Mutational analysis of a minibinder for ribosome-binding factor A

A loop tyrosine marks the binding site on ribosome-binding factor A from Desulfobacterales, alongside a strand and a helix bearing nonpolar side chains. The binder is a helical protein of 85 residues.

Target sequence: MKSYKRSSRVQSKILSSVADLIKKKVNDPRLEMATVTGVKMSDDLHDAYIYFTVYSTGSDRKRLQDEAMEGFDSASGFIRKLLAKQLGVRYMPKIRFIHDI

Starting binder: QFHYEKYDKDFLRILLEDFIDAKELFLKKNKDKPKIKDDAEEILKRAKKLYDRFLKSDDDDDDDDEIEKERQDLIKAFQKVIERQ

Modelled complex:
């Protein structure tokens, strides 16, 4: 019926929410040096994986990675609330941030 | 590593801008390291040329796929610059 159009609509809303996160990360010092390397979604759109990397030349790489993870988790709370309102809780994907090599 | 293969143009624009902004900040914070600076500036120049190509494209979806592939190549190249330190 409309399953493939619903999936496309959900995918677009997820990408738009991630775009808003990326635009706003400059307001968080933990995220300003991070780069989103990509977004992957499962075929059923129940999982969204946001890959990021943090560039550091010193021994602080692990600390900066942990701080970036905390920053993304904080920002995702806002995004999850917005998506839940737009998609409904039943269709809300799990959003995960994964440090890319 | 799986990434969404086909991003819409607005999302690809944001990813390209994100890369450039992050690398400009990196250069500012590492200006006292001339070897890193030179290599990183070359990658940033390539990223800005890629972004100009993106803005001037006829919105051909196939060109977007090549642009995303080049963005991934630039991410890897920048990581190699940092790993040599």
């Amino acid at each position: 019926m409309k399953s493939y159009k619903r999936s496309s609509r959900v995918q677009s809303k997820i990408l738009s929410s991630v775009a808003d996160l990326i635009k706003k990360k400059v307001n968080d010092p933990r995220l300003e040096m991070a780069t989103v390397t990509g977004v992957k979604m499962s075929d059923d759109l129940h999982d969204a994986y946001i890959y990021f990397t943090v560039y550091s030349t010193g021994s602080d790489r692990k600390r900066l990675q942990d701080e970036a993870m905390e920053g993304f988790d904080s920002a995702s709370g806002f995004i999850r609330k917005l998506l839940a309102k737009q998609l409904g809780v039943r269709y809300m994907p799990k959003i995960r941030f994964i440090h890319d090599i | 590593q799986f990434h969404y293969e086909k991003y819409d143009k607005d999302f690809l624009r944001i990813l390209l801008e994100d890369f450039i902004d992050a690398k400009e900040l990196f250069l500012k914070k590492n200006k006292d390291k001339p070897k890193i600076k030179d290599d990183a500036e070359e990658i940033l120049k390539r990223a800005k040329k890629l972004y100009d190509r993106f803005l001037k494209s006829d919105d051909d979806d196939d060109d977007d796929d090549e642009i995303e592939k080049e963005r991934q190549d630039l991410i890897k190249a920048f990581q190699k610059v940092i790993e040599r330190q």

All structures and binding outcomes here come from computation, not experiment. Each variant is compared with the reference, the best design up to that point. Residues belong to the binder unless assigned to the target.

1. K23R/F78M changes K23, which hydrogen-bonds to target T35 and rests on target Y55, and F78, which also meets that tyrosine. The variant is annotated as strongly affinity-lowering in the prediction. No reliable pose emerges. Disturbed packing around target Y55 is a possible cause, but the mutations cannot be separated.

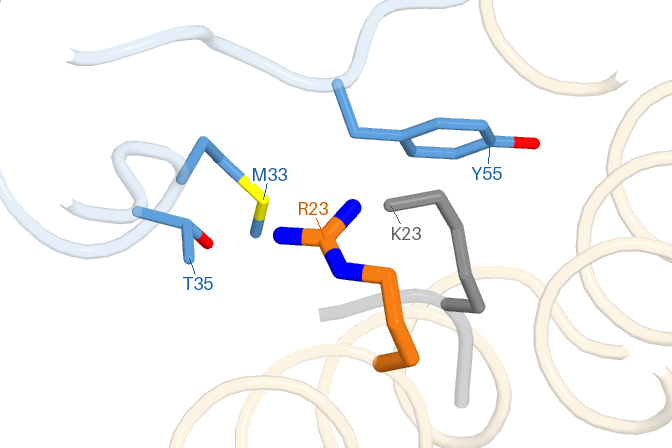
K23R near target M33, T35 and Y55, with the old side chain gray, the new one orange and target residues blue. Only one of the repeated predictions is pictured each time, with dashes for its possible hydrogen bonds; some don't hold up in repeat predictions, and the text doesn't count them.

2. A22G/Q72Y alters helix 1, where A22 grazes target E32, A34 and T35, and helix 3, where Q72 hydrogen-bonds to the backbone of target T37. Predicted binding strength seems higher, and the variant becomes the reference. G22 makes no lasting contact, while Y72 lies against target T37 and I101 and hydrogen-bonds to target D100. A ring with a hydroxyl plausibly suits this mixed surface, although G22 may contribute.

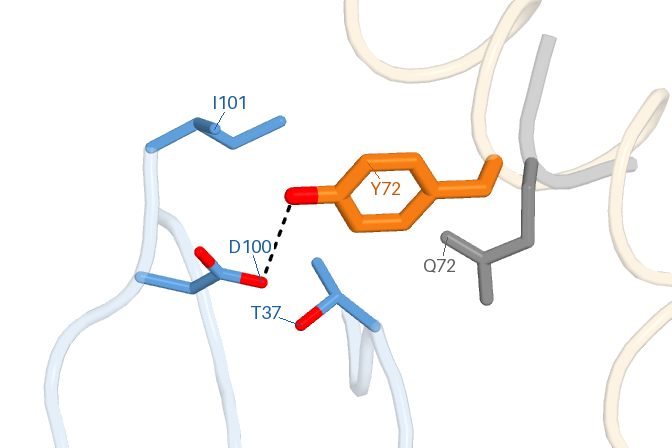
Q72Y with target T37, D100 and I101.

3. K33L/E83Q replaces loop residue K33, hydrogen-bonded to target T57, and helix 3 residue E83, now salt-bridged to target R61. My guess from the modelling is that the pair strengthens binding, and both mutations carry forward. L33 rests against target T57, Q83 only brushes target R61 and its neighbours, and F26 gains target S56. With the original polar interactions gone, the contacts do not readily explain the improvement.

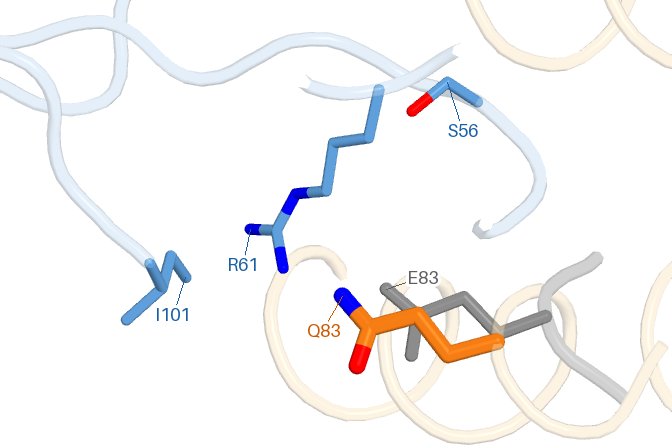
E83Q with target S56, R61 and I101.

4. K6L/L15F changes K6, a loop residue skimming target Q11, and L15, which sits against target V36 from helix 1. Computed affinity decreases sharply. Both new side chains make only glancing contact, Y7 loses its backbone hydrogen bond to target V39, and F11 loses target V18. The larger ring at position 15 may unseat these neighbours.

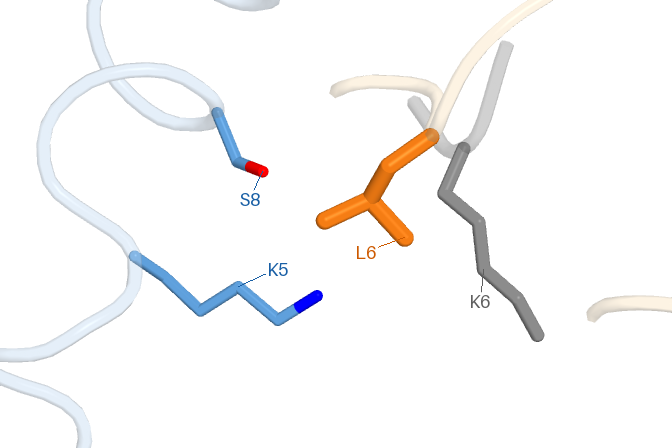
K6L with target K5 and S8.

5. D61E/R71F alters D61, in a loop with no steady target contact, and R71, which hydrogen-bonds from helix 3 to the backbone of target V36 and T37. This binder is predicted to grip the target far worse. Neither new residue engages the target. Phenylalanine cannot donate side-chain hydrogen bonds to the strand, making R71F the likelier cause.

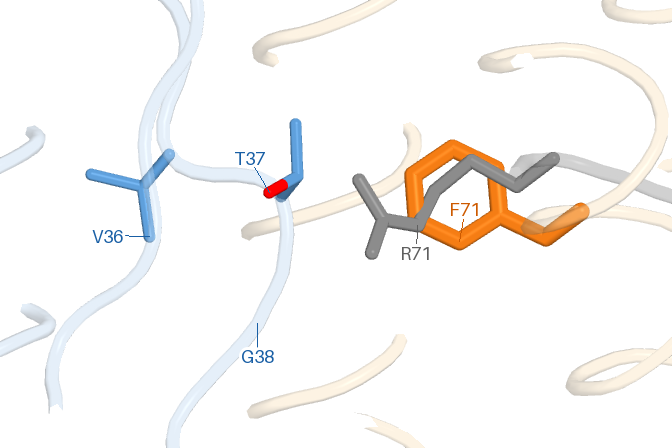
R71F with target V36, T37 and G38.

6. F11Y/I75N changes F11, nestled against target L15, V18, A19 and V39, and I75, which meets target T37 and I101. The model annotates the variant as strongly affinity-lowering and cannot place it with confidence. Both mutations put polar groups into packed positions, where shedding water is probably costly.

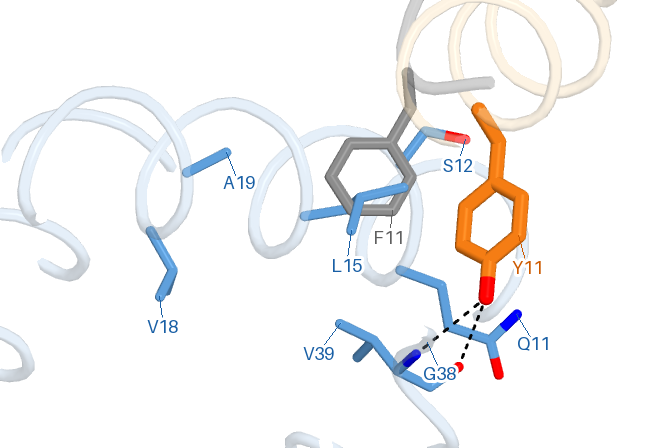
F11Y with target Q11, L15, V18, A19 and V39.

7. F11E/Q79L replaces the same phenylalanine and Q79, which touches target Y55 and hydrogen-bonds to target T53 and the backbone of target V54 and I101. Predicted binding strength seems lower than for the reference. E11 hydrogen-bonds to target Q11 and S12, keeping only target L15 of its former partners, while L79 lies against target T53, Y55 and I101. A charge probably suits the nonpolar patch poorly, though Q79 also gives up its hydrogen bonds.

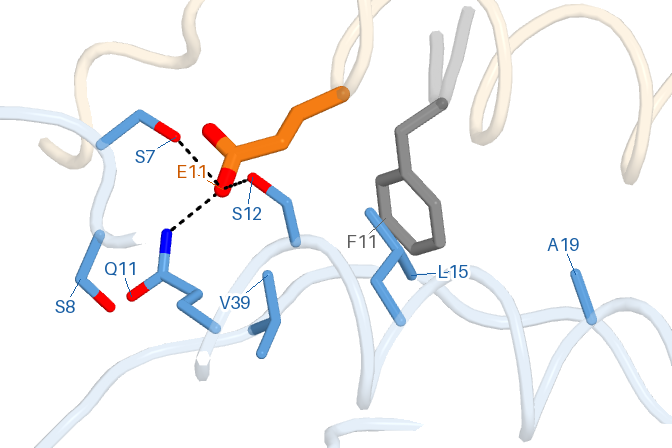
F11E with target Q11, S12, L15, A19 and V39.

8. F26Y/Y72R alters F26, which spans target M33, Y55, S56 and T57 from helix 1, and Y72, beside target T37, D100 and I101. My guess from the predictions is that this weakens binding. Y26 keeps only target M33 and Y55, and R72 scarcely reaches target T37. Reduced packing at both sites may outweigh new contacts at the binder's N-terminus.

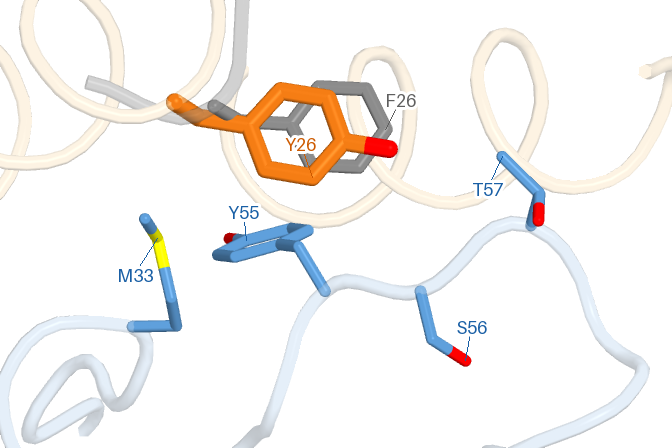
F26Y with target M33, Y55, S56 and T57.

9. F26R/K76R changes F26 again, together with K76, which leans on target I101 from helix 3. Modelled affinity decreases steeply, and no dependable pose is found. K76R is conservative, so a charge replacing the ring between target M33 and Y55 is the more probable cause.

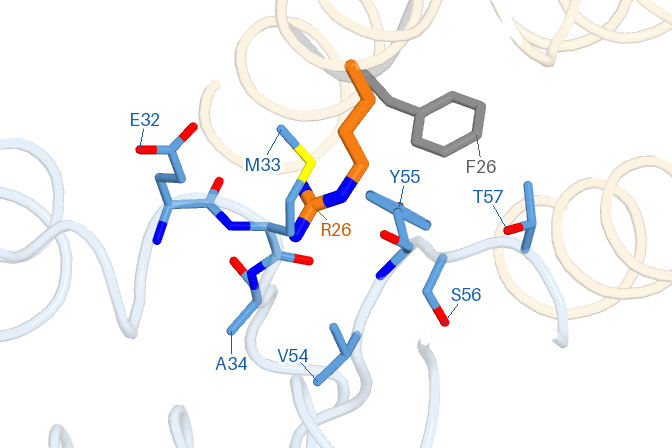
F26R laid onto the reference pose, with target M33, Y55, S56 and T57.

10. L33M/D60H alters two loop residues, L33 against target T57 and D60 without steady contact. The binder is expected to grip about the same, so the reference stands. M33 keeps the contact with target T57 and H60 adds none, suggesting that either nonpolar side chain serves at this edge.

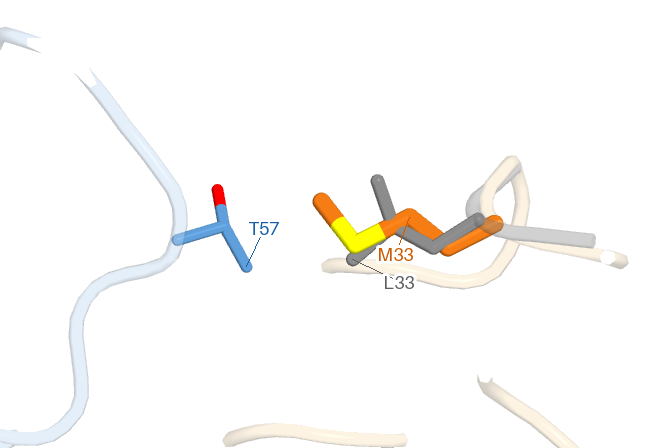
L33M with target T57.

11. K6D/L15W revisits K6, at the fringe of target Q11, and L15, against target V36. The prediction annotates it as strongly affinity-lowering. The pose shifts: D6 grazes target Y4 and S8, W15 meets target L15 and hydrogen-bonds to the backbone of target V36, and F11 loses target V18 and A19. As with phenylalanine, position 15 appears short of room for a ring, although K6 changes in both variants.

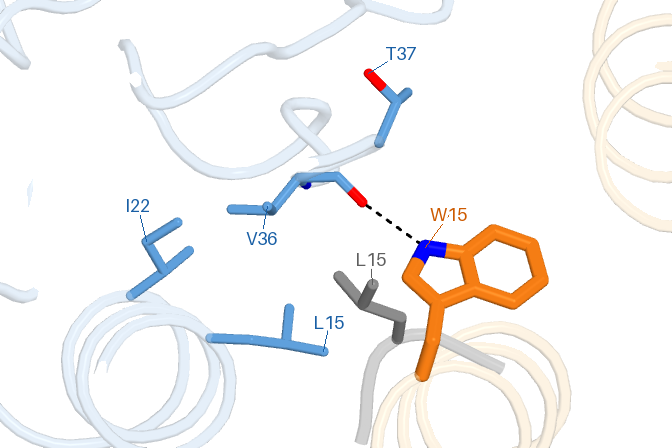
L15W with target L15, I22, V36 and T37.

12. D8A/Y72R replaces D8, a loop residue with no lasting contact, and Y72, which bridges target T37, D100 and I101. Computed binding strength seems lower. A8 stays clear of the target, and R72 hydrogen-bonds to the backbone of target T37 but loses target D100 and I101. Both Y72R variants fall behind, suggesting that the ring matters more than a positive charge near the aspartate.

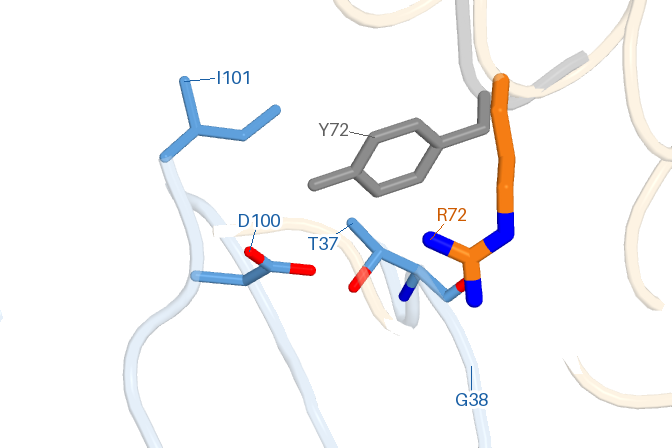
Y72R with target T37, G38, D100 and I101.

13. L15D/D18P changes L15, against target V36, and D18, which touches target I22, salt-bridges to target K25 and hydrogen-bonds to target T35 and V36. My guess from the computation is that binding weakens greatly. No credible pose results. Aspartate puts charge at a nonpolar contact, while proline removes the polar links and may distort helix 1.

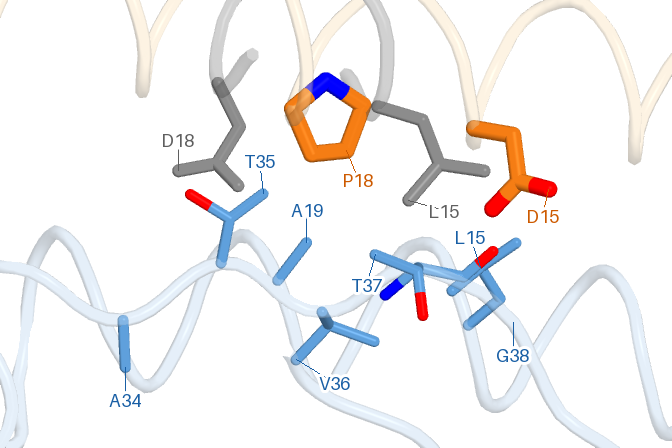
L15D/D18P with target L15, A19, T35, V36 and T37.

14. K29R/F78L alters K29, which salt-bridges to target E32 and touches target M33, and F78, against target Y55. Predicted affinity decreases markedly, and the binder's placement is uncertain. Since arginine keeps the charge and F78M also appears in a much poorer variant, loss of the aromatic ring is the suspected cause.

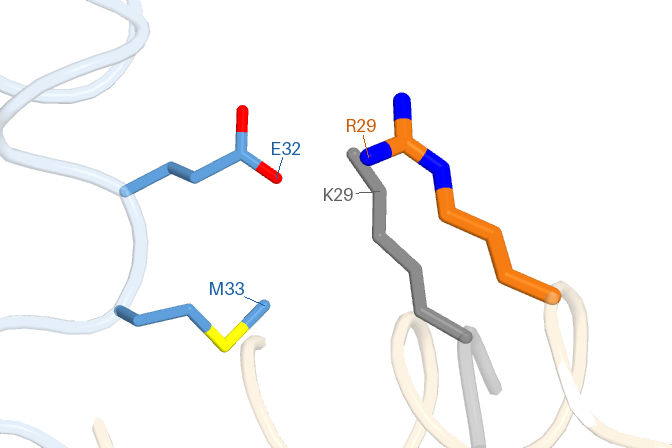
K29R laid onto the reference pose, with target E32 and M33.

15. F19N/L25W changes two helix 1 residues: F19 brushes target T35 and Y55, and L25 rests on target E32 and M33. The binder is modelled as gripping far worse, without a trustworthy pose. Asparagine may undermine the binder's own packing, or tryptophan may crowd the target surface.

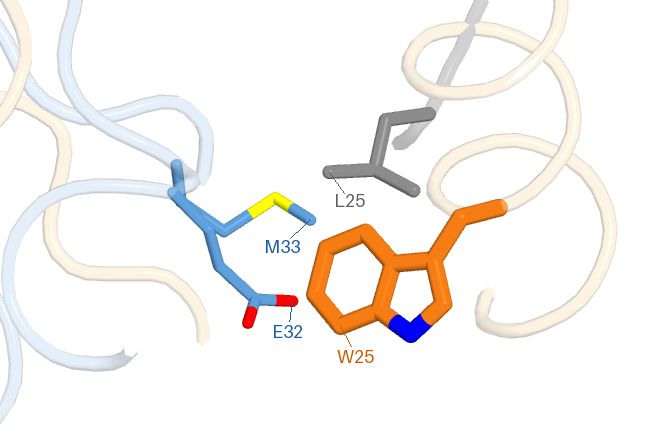
L25W laid onto the reference pose, with target E32 and M33.

16. E5F/D61E replaces loop residue E5, which hydrogen-bonds to target Q11 and touches target K40, and the non-contacting D61. The variant is annotated as affinity-preserving by the model and is not adopted. F5 spreads across target Q11, L15, V39, K40 and M41, perhaps only offsetting the lost hydrogen bond. E61 remains unengaged, and its apparent tolerance further implicates R71F in variant 5.

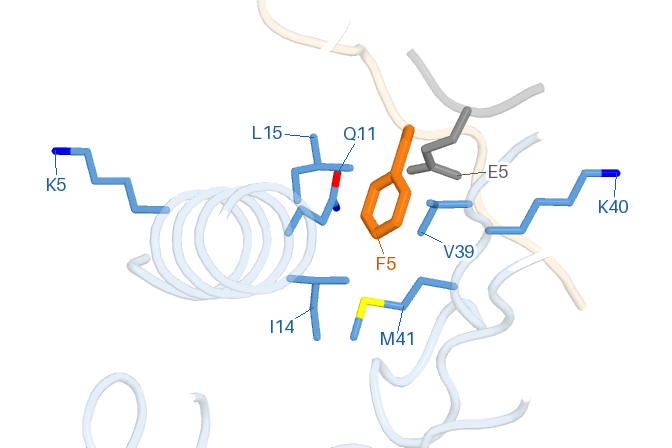
E5F with target Q11, L15, V39, K40 and M41.

17. Q79Y/I82H alters helix 3 at Q79, hydrogen-bonded to target T53, V54 and I101, and I82, against target Y55 and S56. Predicted binding strength seems far lower than for the reference. The complex has no well-defined pose. Two added rings may be too bulky beside target Y55.

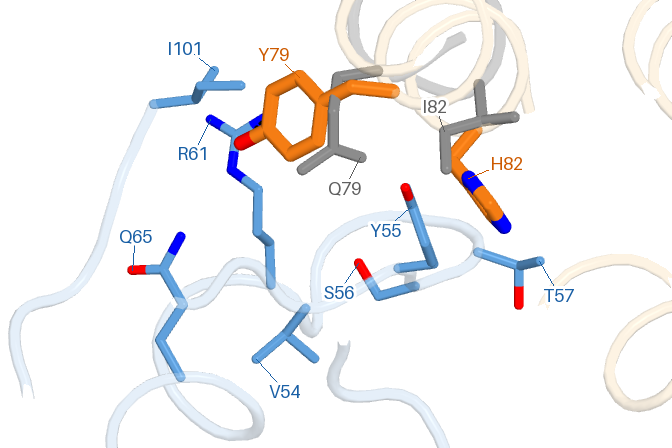
Q79Y/I82H with target V54, Y55, S56, R61 and I101.

18. D59V/D61S removes two acidic loop residues, neither in steady contact with the target. My guess from the model is that binding is essentially unchanged, and the reference is retained. The replacements also stay unengaged, consistent with a loop outside the interface.

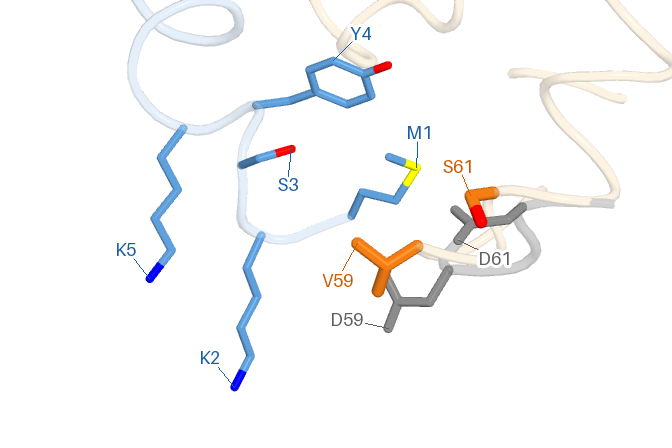
D59V/D61S with target residues M1 to K5.

19. K23M/Q79L changes K23, now both hydrogen-bonded to and resting on target Y55, and Q79, which touches that ring amid its own hydrogen bonds. Computed affinity increases, and the variant becomes the reference. M23 lies against target Y55, L79 meets target T53, Y55 and I101, and the F19 backbone gains a hydrogen bond to target Y55. A more nonpolar surround probably suits the tyrosine, though neither mutation is isolated. The result also points to F11E as the liability in variant 7.

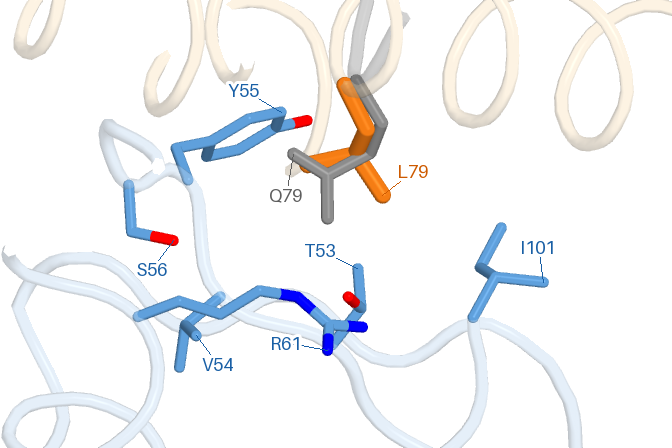
Q79L with target T53, V54, Y55 and I101.

The best design overall is variant 19, carrying A22G/K23M/K33L/Q72Y/Q79L/E83Q. Its interface is modelled with confidence, and it is predicted to bind far better than the starting design.

Final binder: QFHYEKYDKDFLRILLEDFIDGMELFLKKNKDLPKIKDDAEEILKRAKKLYDRFLKSDDDDDDDDEIEKERYDLIKAFLKVIQRQ

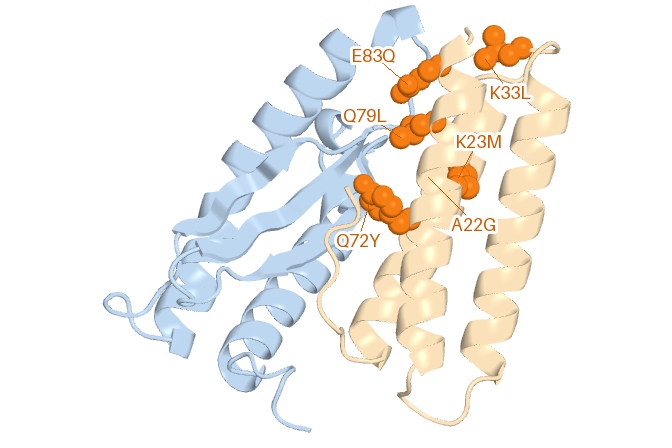
The final complex, with the target pale blue, the binder pale orange and side chains that differ from the start as orange spheres.

The predictions favor a nonpolar collar around target Y55, formed by binder M23, F26, F78, L79 and I82, with phenylalanine kept at 26 and 78. They also favor F11 on the patch of target L15, V18, A19 and V39, leucine at binder position 15 against target V36, and Y72 across target T37, D100 and I101, with I75 nearby. The favored polar anchors are R71 to the backbone of target V36 and T37, D18 to target K25 and T35, and K29 to target E32.

Because mutations come in pairs, individual preferences remain inferences. The predictions argue against more polar side chains at binder positions 11, 26 and 75, rings or charge at 15, proline at 18, loss of R71, arginine at 72, and rings at both 79 and 82. Binder positions 5, 33 and 59 to 61 appear tolerant of the substitutions tried.